# Stepwise mutation of a nanobody against bacterial ribosome-binding factor A

Target sequence: MFNRSEKVAEAIHELVSGLIVKGMKDPRIGFITITGVKVTDDIRQATIYYTVMGDDEARVSTARGLASATGFLRREIGKQLRLKFAPELHFKYDQSIEYGNRIDQLLKEIETEKGSDD

Starting nanobody, numbered sequentially along the chain: EVQLVESGGGLVQPGGSLTLSCAASGFTVSSYLMAWYRQAPGKKRELVAGIYSDGTTKYMDSVKGRFTISRDNAKNSVYLQMNSLRAEDTAVYYCATVLITRPGGYLHDPFYLWGQGTLVTVSS

Structure prediction before any mutation:
């Protein structure tokens, strides 16, 4: 059986992705992708992982825009998911985008090296 | 296998227009944020424009009003219409997205997918 916190995490992922794109016109929020959501077992805290396309300035600007939007997003989550307590939201840049890109680079280099005679 | 293939680049005079195409395979472009980047010689790759799954678009300031990103879901393709081209728009243009390899709620391994690029030269 899927536990409740995992079901809530999936619902938050879908809702926040839509709200950030459609429901918000904050110019500080850059080209964002929500990559995952983790919710505590008591449904009191949600960590929302994201990436931002662009440079470091886009990342910093996006973090500021998300901080300003947290109250709105928390309210919409509680309302649309019918939660007794809307979870506290924590936006965290997904560091694995940098790690995942490195793994992809290493795999491509290994594939190229495998194609070389030795 | 996922792939992006850009086309439509070429030589154009200042003030001219070009349309770039990005054909995707192995995934559905309408499910992801799709973006155009560019890289001029000796410069870092920079984000130009993006289109979200719901059709919402965003642009870097220097191209607003001159460039238009669009999408054709039936052809699984993304386009960049470039008008009023300037010498400083000369670059290799890349189509890109962020894909998520392990969907499942709260832990994902995202990665960038890039095309090979198409060269745009704006010169007299």
């Amino acid at each position: 059986m899927f536990n409740r916190s995992e079901k809530v995490a999936e619902a938050i992922h879908e809702l926040v992705s839509g709200l950030i794109v459609k429901g918000m016109k904050d110019p500080r929020i850059g080209f964002i992708t929500i990559t995952g959501v983790k919710v505590t077992d008591d449904i009191r805290q949600a960590t929302i992982y994201y990436t931002v396309m662009g440079d470091d300035e886009a990342r910093v600007s996006t973090a500021r825009g998300l901080a300003s939007a947290t109250g709105f997003l928390r309210r919409e989550i509680g309302k649309q998911l019918r939660l007794k307590f809307a979870p506290e939201l924590h936006f965290k840049y997904d560091q694995s985008i940098e790690y995942g890109n490195r793994i992809d680079q290493l795999l491509k280099e290994i594939e190229t090296e495998k194609g070389s005679d030795d | 296998e996922v792939q992006l293939v850009e086309s439509g680049g070429g030589l154009v005079q200042p003030g001219g227009s070009l349309t770039l195409s990005c054909a995707a395979s192995g995934f559905t472009v309408s499910s992801y944020l799709m973006a155009w980047y560019r890289q001029a010689p000796g410069k870092k790759r920079e984000l130009v424009a993006g289109i979200y799954s719901d059709g919402t678009t965003k642009y870097m300031d220097s191209v607003k009003g001159r460039f238009t990103i669009s999408r054709d879901n039936a052809k699984n393709s993304v386009y960049l219409q470039m008008n009023s081209l300037r010498a400083e728009d000369t670059a290799v243009y890349y189509c890109a997205t962020v894909l998520i390899t392990r969907p499942g709620g709260y832990l994902h391994d995202p990665f960038y997918l890039w095309g090979q690029g198409t060269l745009v030269t704006v010169s007299s």

All structures and outcomes described here were computed, and none was measured experimentally.

## 1. P110V

Pro110, in the nanobody's CDR3, rested against target residues Thr35, Asp94 and Ile97. With valine there, the design ranked lower than the start and could not be placed reliably on the target. Proline's rigid ring may have helped shape the loop.

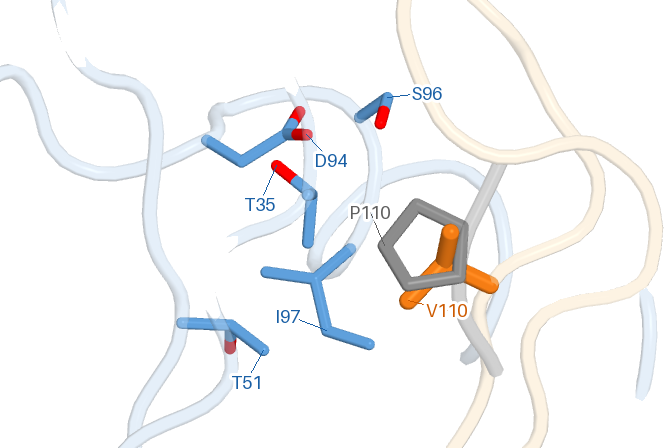
P110V, with the old side chain gray, the new one orange, and target residues, including Thr35, Asp94 and Ile97, blue. In every panel, a dashed line is a polar contact in that particular model; the description keeps to bonds found in a majority of the models.

## 2. G50Q

Glutamine replaced Gly50 of CDR2, which only grazed the target's Phe31. Predicted binding was far weaker than for the starting design. No dependable complex emerged, possibly because this position left little room for a side chain.

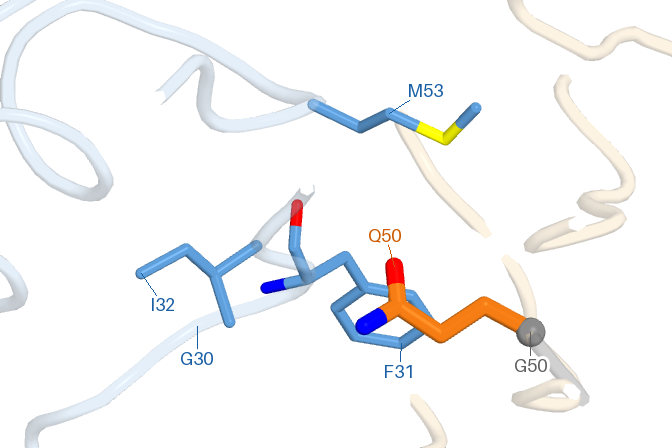
G50Q laid onto the earlier design's pose, beside target Gly30, Phe31, Ile32 and Met53.

## 3. K58I

Lys58 of CDR2 lay against target Phe31 and hydrogen-bonded to the backbone of target Ile29. The isoleucine variant scored far below the start. Its placement was uncertain, but a short, β-branched side chain may have fitted poorly against Phe31.

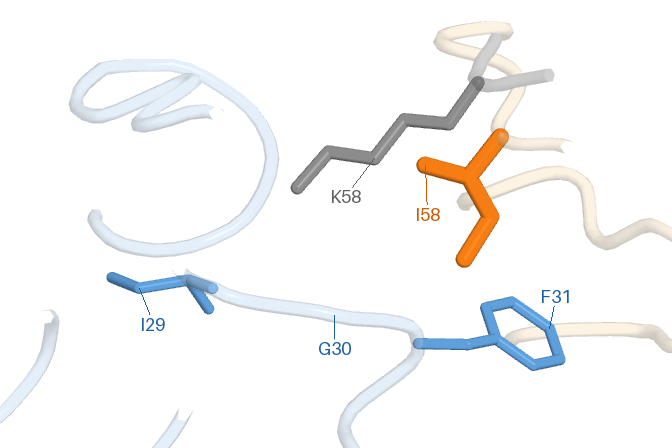
K58I beside target Ile29, Gly30 and Phe31.

## 4. G105S

This step put serine at Gly105, a CDR3 residue without persistent target contact. The ranking hardly moved, and the starting design was retained. Serine found no lasting partner either, which probably explained the indifference.

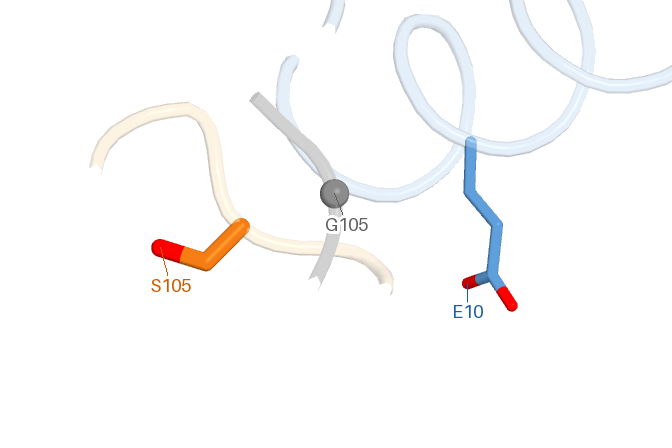
G105S with target Glu10.

## 5. Y52E

In CDR2, Tyr52 contacted the target's Val21 and Phe31 and hydrogen-bonded to its backbone at Gly30 and Ile32. The glutamate variant was predicted to bind worse than the start. It had no well-defined binding mode, plausibly because a charge had replaced an aromatic ring on a nonpolar patch.

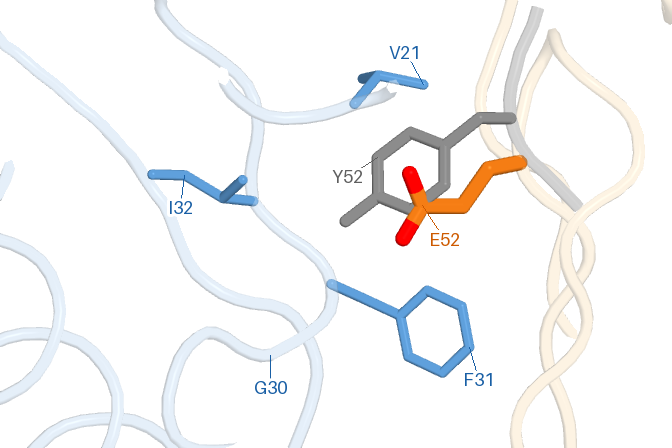
Y52E beside target Val21, Gly30, Phe31 and Ile32.

## 6. A35F

Ala35 of CDR1, which touched target Met53, became phenylalanine. The design ranked far lower than the start. No reliable arrangement was found, suggesting that the ring was too large for a space suited to a methyl group.

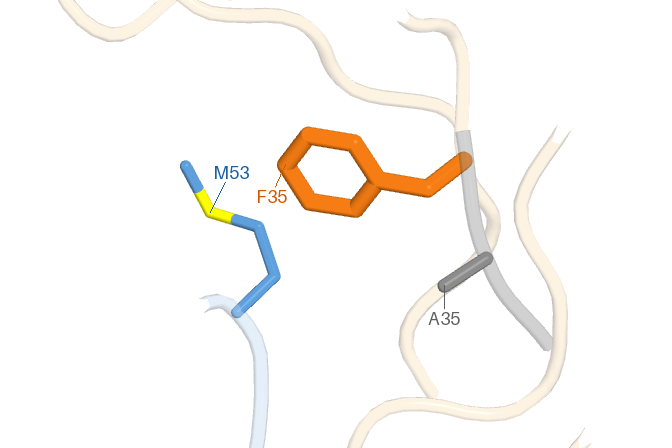
A35F with target Met53.

## 7. L33N

Leu33 of CDR1 sat against the target's Phe31 and Met53. Mutation to asparagine strengthened predicted binding, and this became the best design so far. Asn33 kept the Phe31 contact and hydrogen-bonded to target Thr33 and the backbone of target Ile32, probably satisfying polar groups that leucine could not.

Elsewhere, the nanobody's Lys58 reached target Gly30 and its Tyr112 reached target Met53, while its His108 and Pro110 lost target Thr35 and Asp94, respectively.

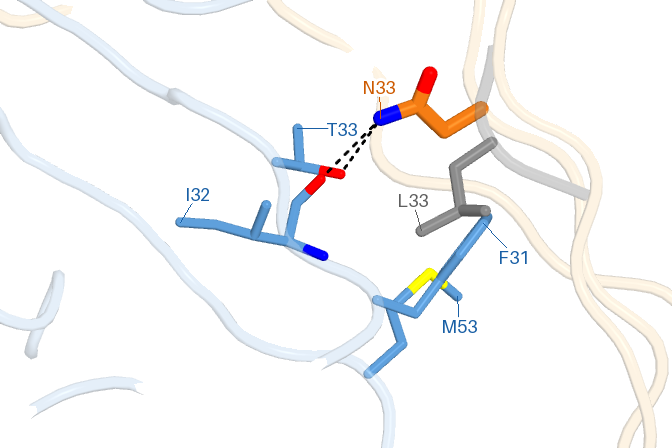
L33N among target Phe31, Ile32, Thr33 and Met53.

## 8. I51Y

On the L33N background, tyrosine replaced Ile51 of CDR2, which only brushed target Phe31. Predicted binding was essentially unchanged, and the mutation was not kept. Tyrosine remained equally peripheral, although nanobody Tyr37 gained a hydrogen bond to the backbone of target Met53 and nanobody Tyr52 lost its packing against target Ile32.

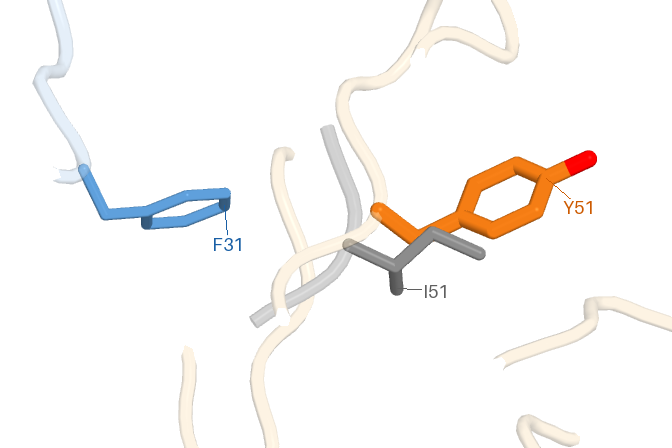
I51Y with target Phe31.

## 9. Y112M

Tyr112 of CDR3 touched target Met53, Ile97 and Asn101. The methionine variant scored above the L33N design and was carried forward. Met112 retained only the Met53 contact. A flexible, nonpolar chain may have fitted there more comfortably, but the contacts alone did not explain the gain.

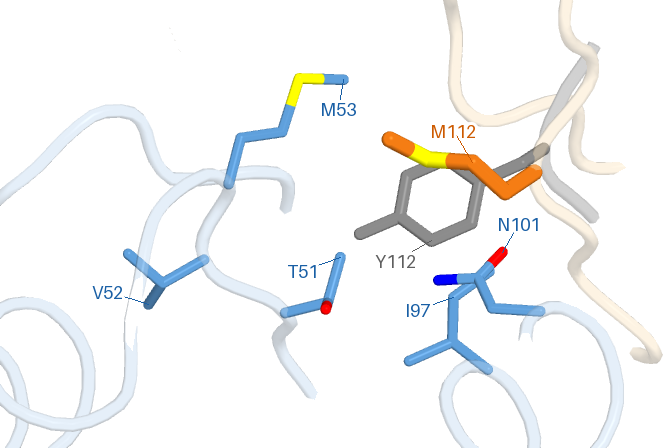
Y112M near target Met53, Ile97 and Asn101.

## 10. Y52I

Isoleucine replaced the nanobody's Tyr52, which now lay against target Val21, Phe31 and Ile32 while keeping its backbone hydrogen bonds. Predicted binding was far weaker than for the best design so far, and the complex was poorly defined. Hydrophobicity alone was apparently no substitute for tyrosine's reach and hydrogen bonding.

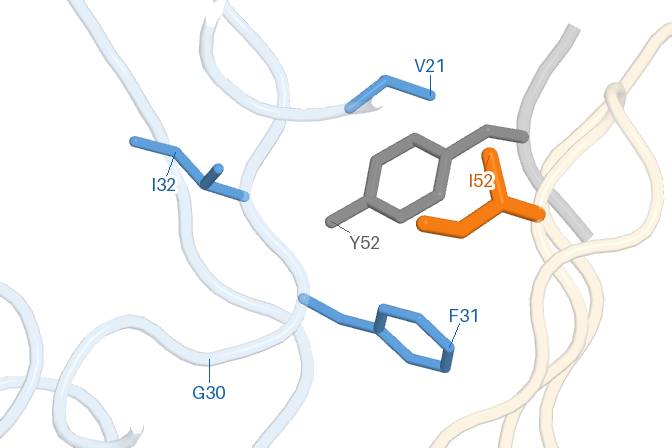
Y52I beside target Val21, Gly30, Phe31 and Ile32.

## 11. I100V

Ile100 of CDR3, in contact with target Thr35, was shortened to valine. The variant ranked about level with the best design so far and was set aside. Valine scarcely reached Thr35, suggesting that this contact contributed little. Nanobody Leu47 gained contact with target Gly54, while nanobody Val98 lost target Met53.

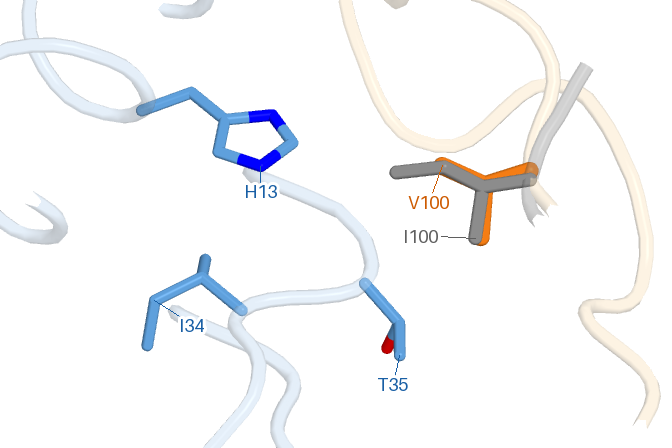
I100V near target His13, Ile34 and Thr35.

## 12. K58Y

The nanobody's Lys58 lay along target Gly30 and Phe31, still hydrogen-bonded to the backbone of Ile29. With tyrosine, the design was predicted to bind better, so K58Y joined L33N and Y112M. Tyr58 covered Gly30 and Phe31 without the hydrogen bond, and nanobody Val98 lost contact with target Met53. The bond thus seemed dispensable, and a flat ring probably suited this loop better than lysine or branched isoleucine.

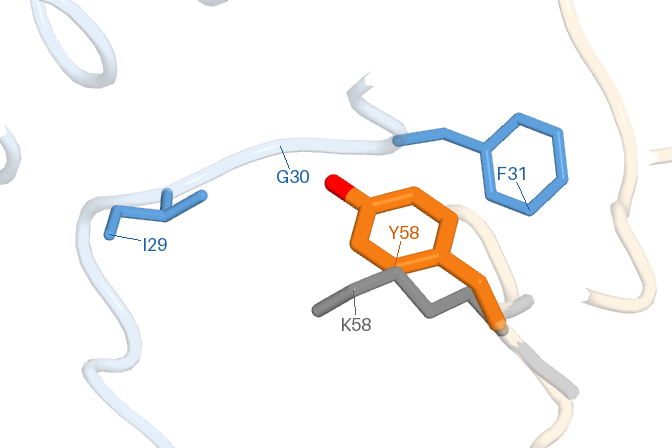
K58Y beside target Ile29, Gly30 and Phe31.

## 13. F111L

Phe111 of CDR3 made only glancing contact with target Ile97. Leucine scored neither clearly above nor below the best design so far and was not adopted. Its contact was just as marginal, and a new one between nanobody His108 and target Gly36 brought no evident benefit.

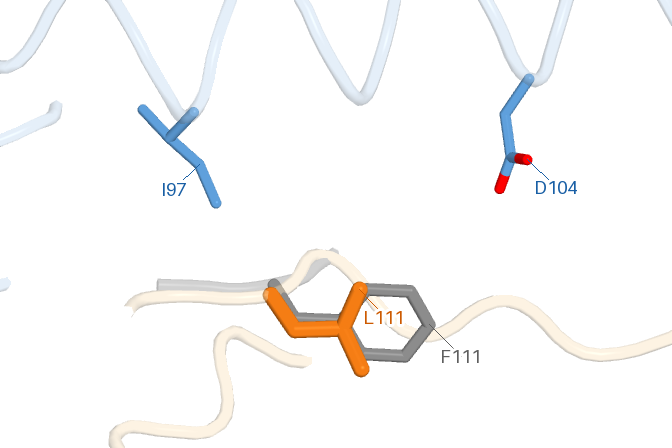
F111L near target Ile97 and Asp104.

## 14. M34F

Met34 of CDR1, at the fringe of target Phe31, became phenylalanine. Predicted binding stayed much the same, so methionine was retained. The ring hardly met Phe31 either, consistent with a side chain facing away from the interface.

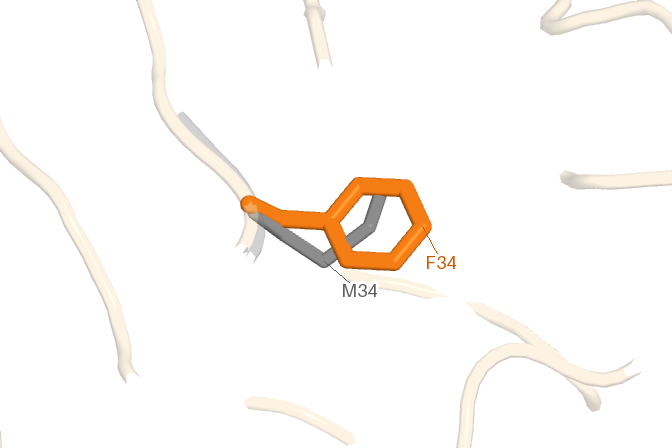
M34F, with no target residue near enough to be drawn.

## 15. Y52R

This step exchanged the nanobody's Tyr52, which engaged target Val21 and Gly30 to Ile32, for arginine. The result scored far below the best design so far. Arg52 still touched Val21 and Phe31 and bonded to the Gly30 backbone, but lost Ile32 entirely, while nanobody Tyr58 lost target Gly30. A flexible, charged chain apparently reproduced only part of tyrosine's fit.

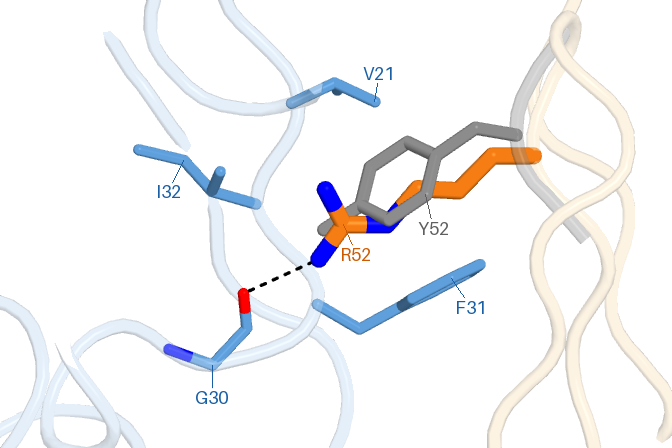
Y52R beside target Val21, Gly30, Phe31 and Ile32.

## 16. Y52N

The same Tyr52, bridging target Val21 and the segment around Phe31, was mutated to asparagine. This design ranked far lower than the best design so far. Asn52 touched only Phe31, presumably being too short for the backbone hydrogen bonds. The nanobody's Tyr37 and Thr56 also lost target Met53 and Val21, respectively, and its Asp54 lost a salt bridge to target Lys22.

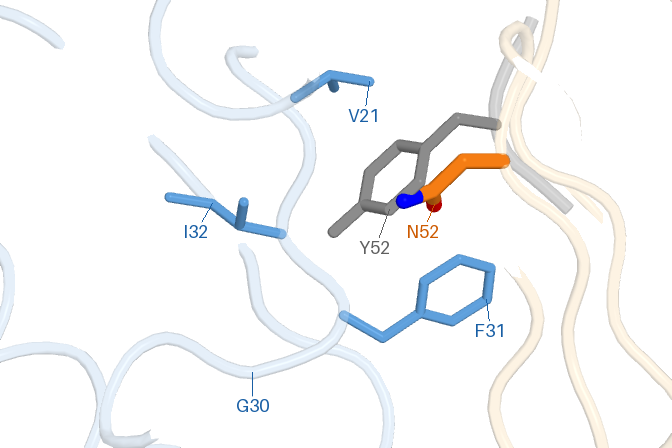
Y52N beside target Val21, Gly30, Phe31 and Ile32.

## 17. M34I

Isoleucine replaced the nanobody's Met34, which skimmed target Phe31. The ranking was similar, leaving the best design so far in place. Ile34 stayed marginal, although nanobody Ala35 gained contact with Phe31. Position 34 seemed tolerant of different hydrophobic residues.

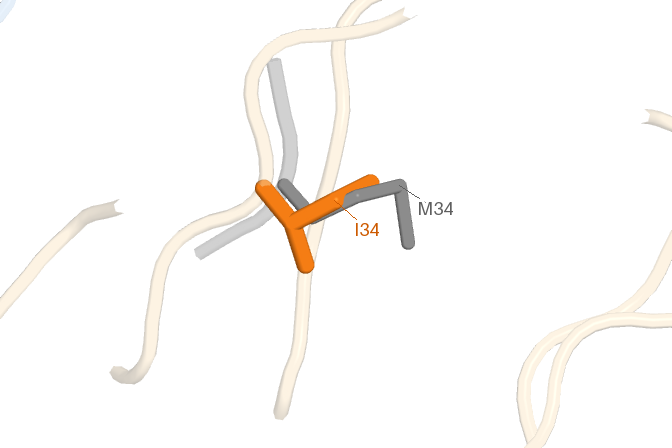
M34I, with no target residue near enough to be drawn.

## 18. D54W

Asp54 of CDR2 lay against target Lys22 and formed a salt bridge with it. The tryptophan variant was predicted to bind worse than the best design so far. Its ring met target Ser17 and Val21 instead, which probably did not repay the lost charge pairing.

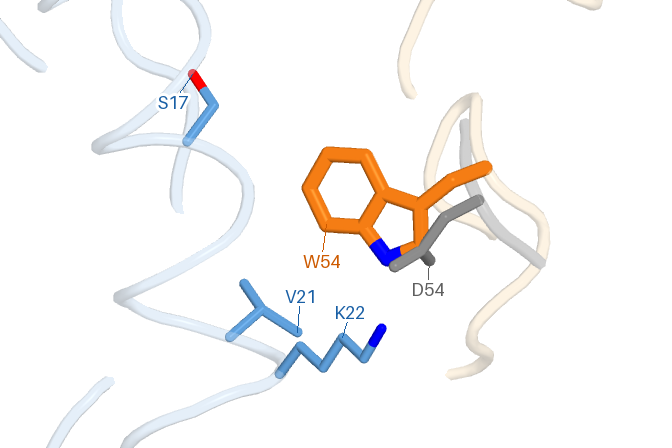
D54W near target Ser17, Val21 and Lys22.

## The final design and the target's preferences

The best design overall carried L33N, K58Y and Y112M, ranked far higher than the start, and had a confidently predicted interface.

Final sequence: EVQLVESGGGLVQPGGSLTLSCAASGFTVSSYNMAWYRQAPGKKRELVAGIYSDGTTYYMDSVKGRFTISRDNAKNSVYLQMNSLRAEDTAVYYCATVLITRPGGYLHDPFMLWGQGTLVTVSS

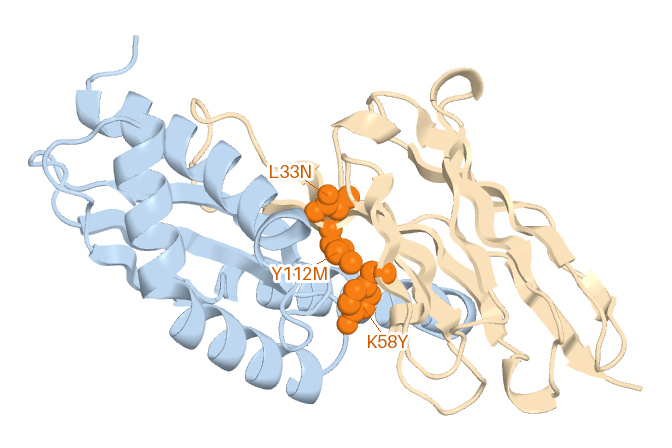
The final complex, with the target pale blue, the nanobody pale orange and the mutated side chains as orange spheres.

The predictions favored a binder centered on the target's Gly30 to Thr33 segment. On the nanobody, this meant tyrosine at 52 to combine ring packing with backbone hydrogen bonds, asparagine at 33 as a compact hydrogen-bonding partner, and tyrosine at 58 to cover Gly30 and Phe31. Aspartate at 54 complemented target Lys22.

Target Met53 was surrounded by the nanobody's small Ala35, flexible Met112 and framework residues Tyr37 and Leu47. In CDR3, Pro110 met target Thr35, Asp94 and Ile97 and was preferred to valine.

The predictions disfavored bulk at nanobody positions 35 and 50, isoleucine at 58, tryptophan at 54 and every tested replacement of Tyr52. The mutations tried at 34, 51, 100, 105 and 111 made little difference.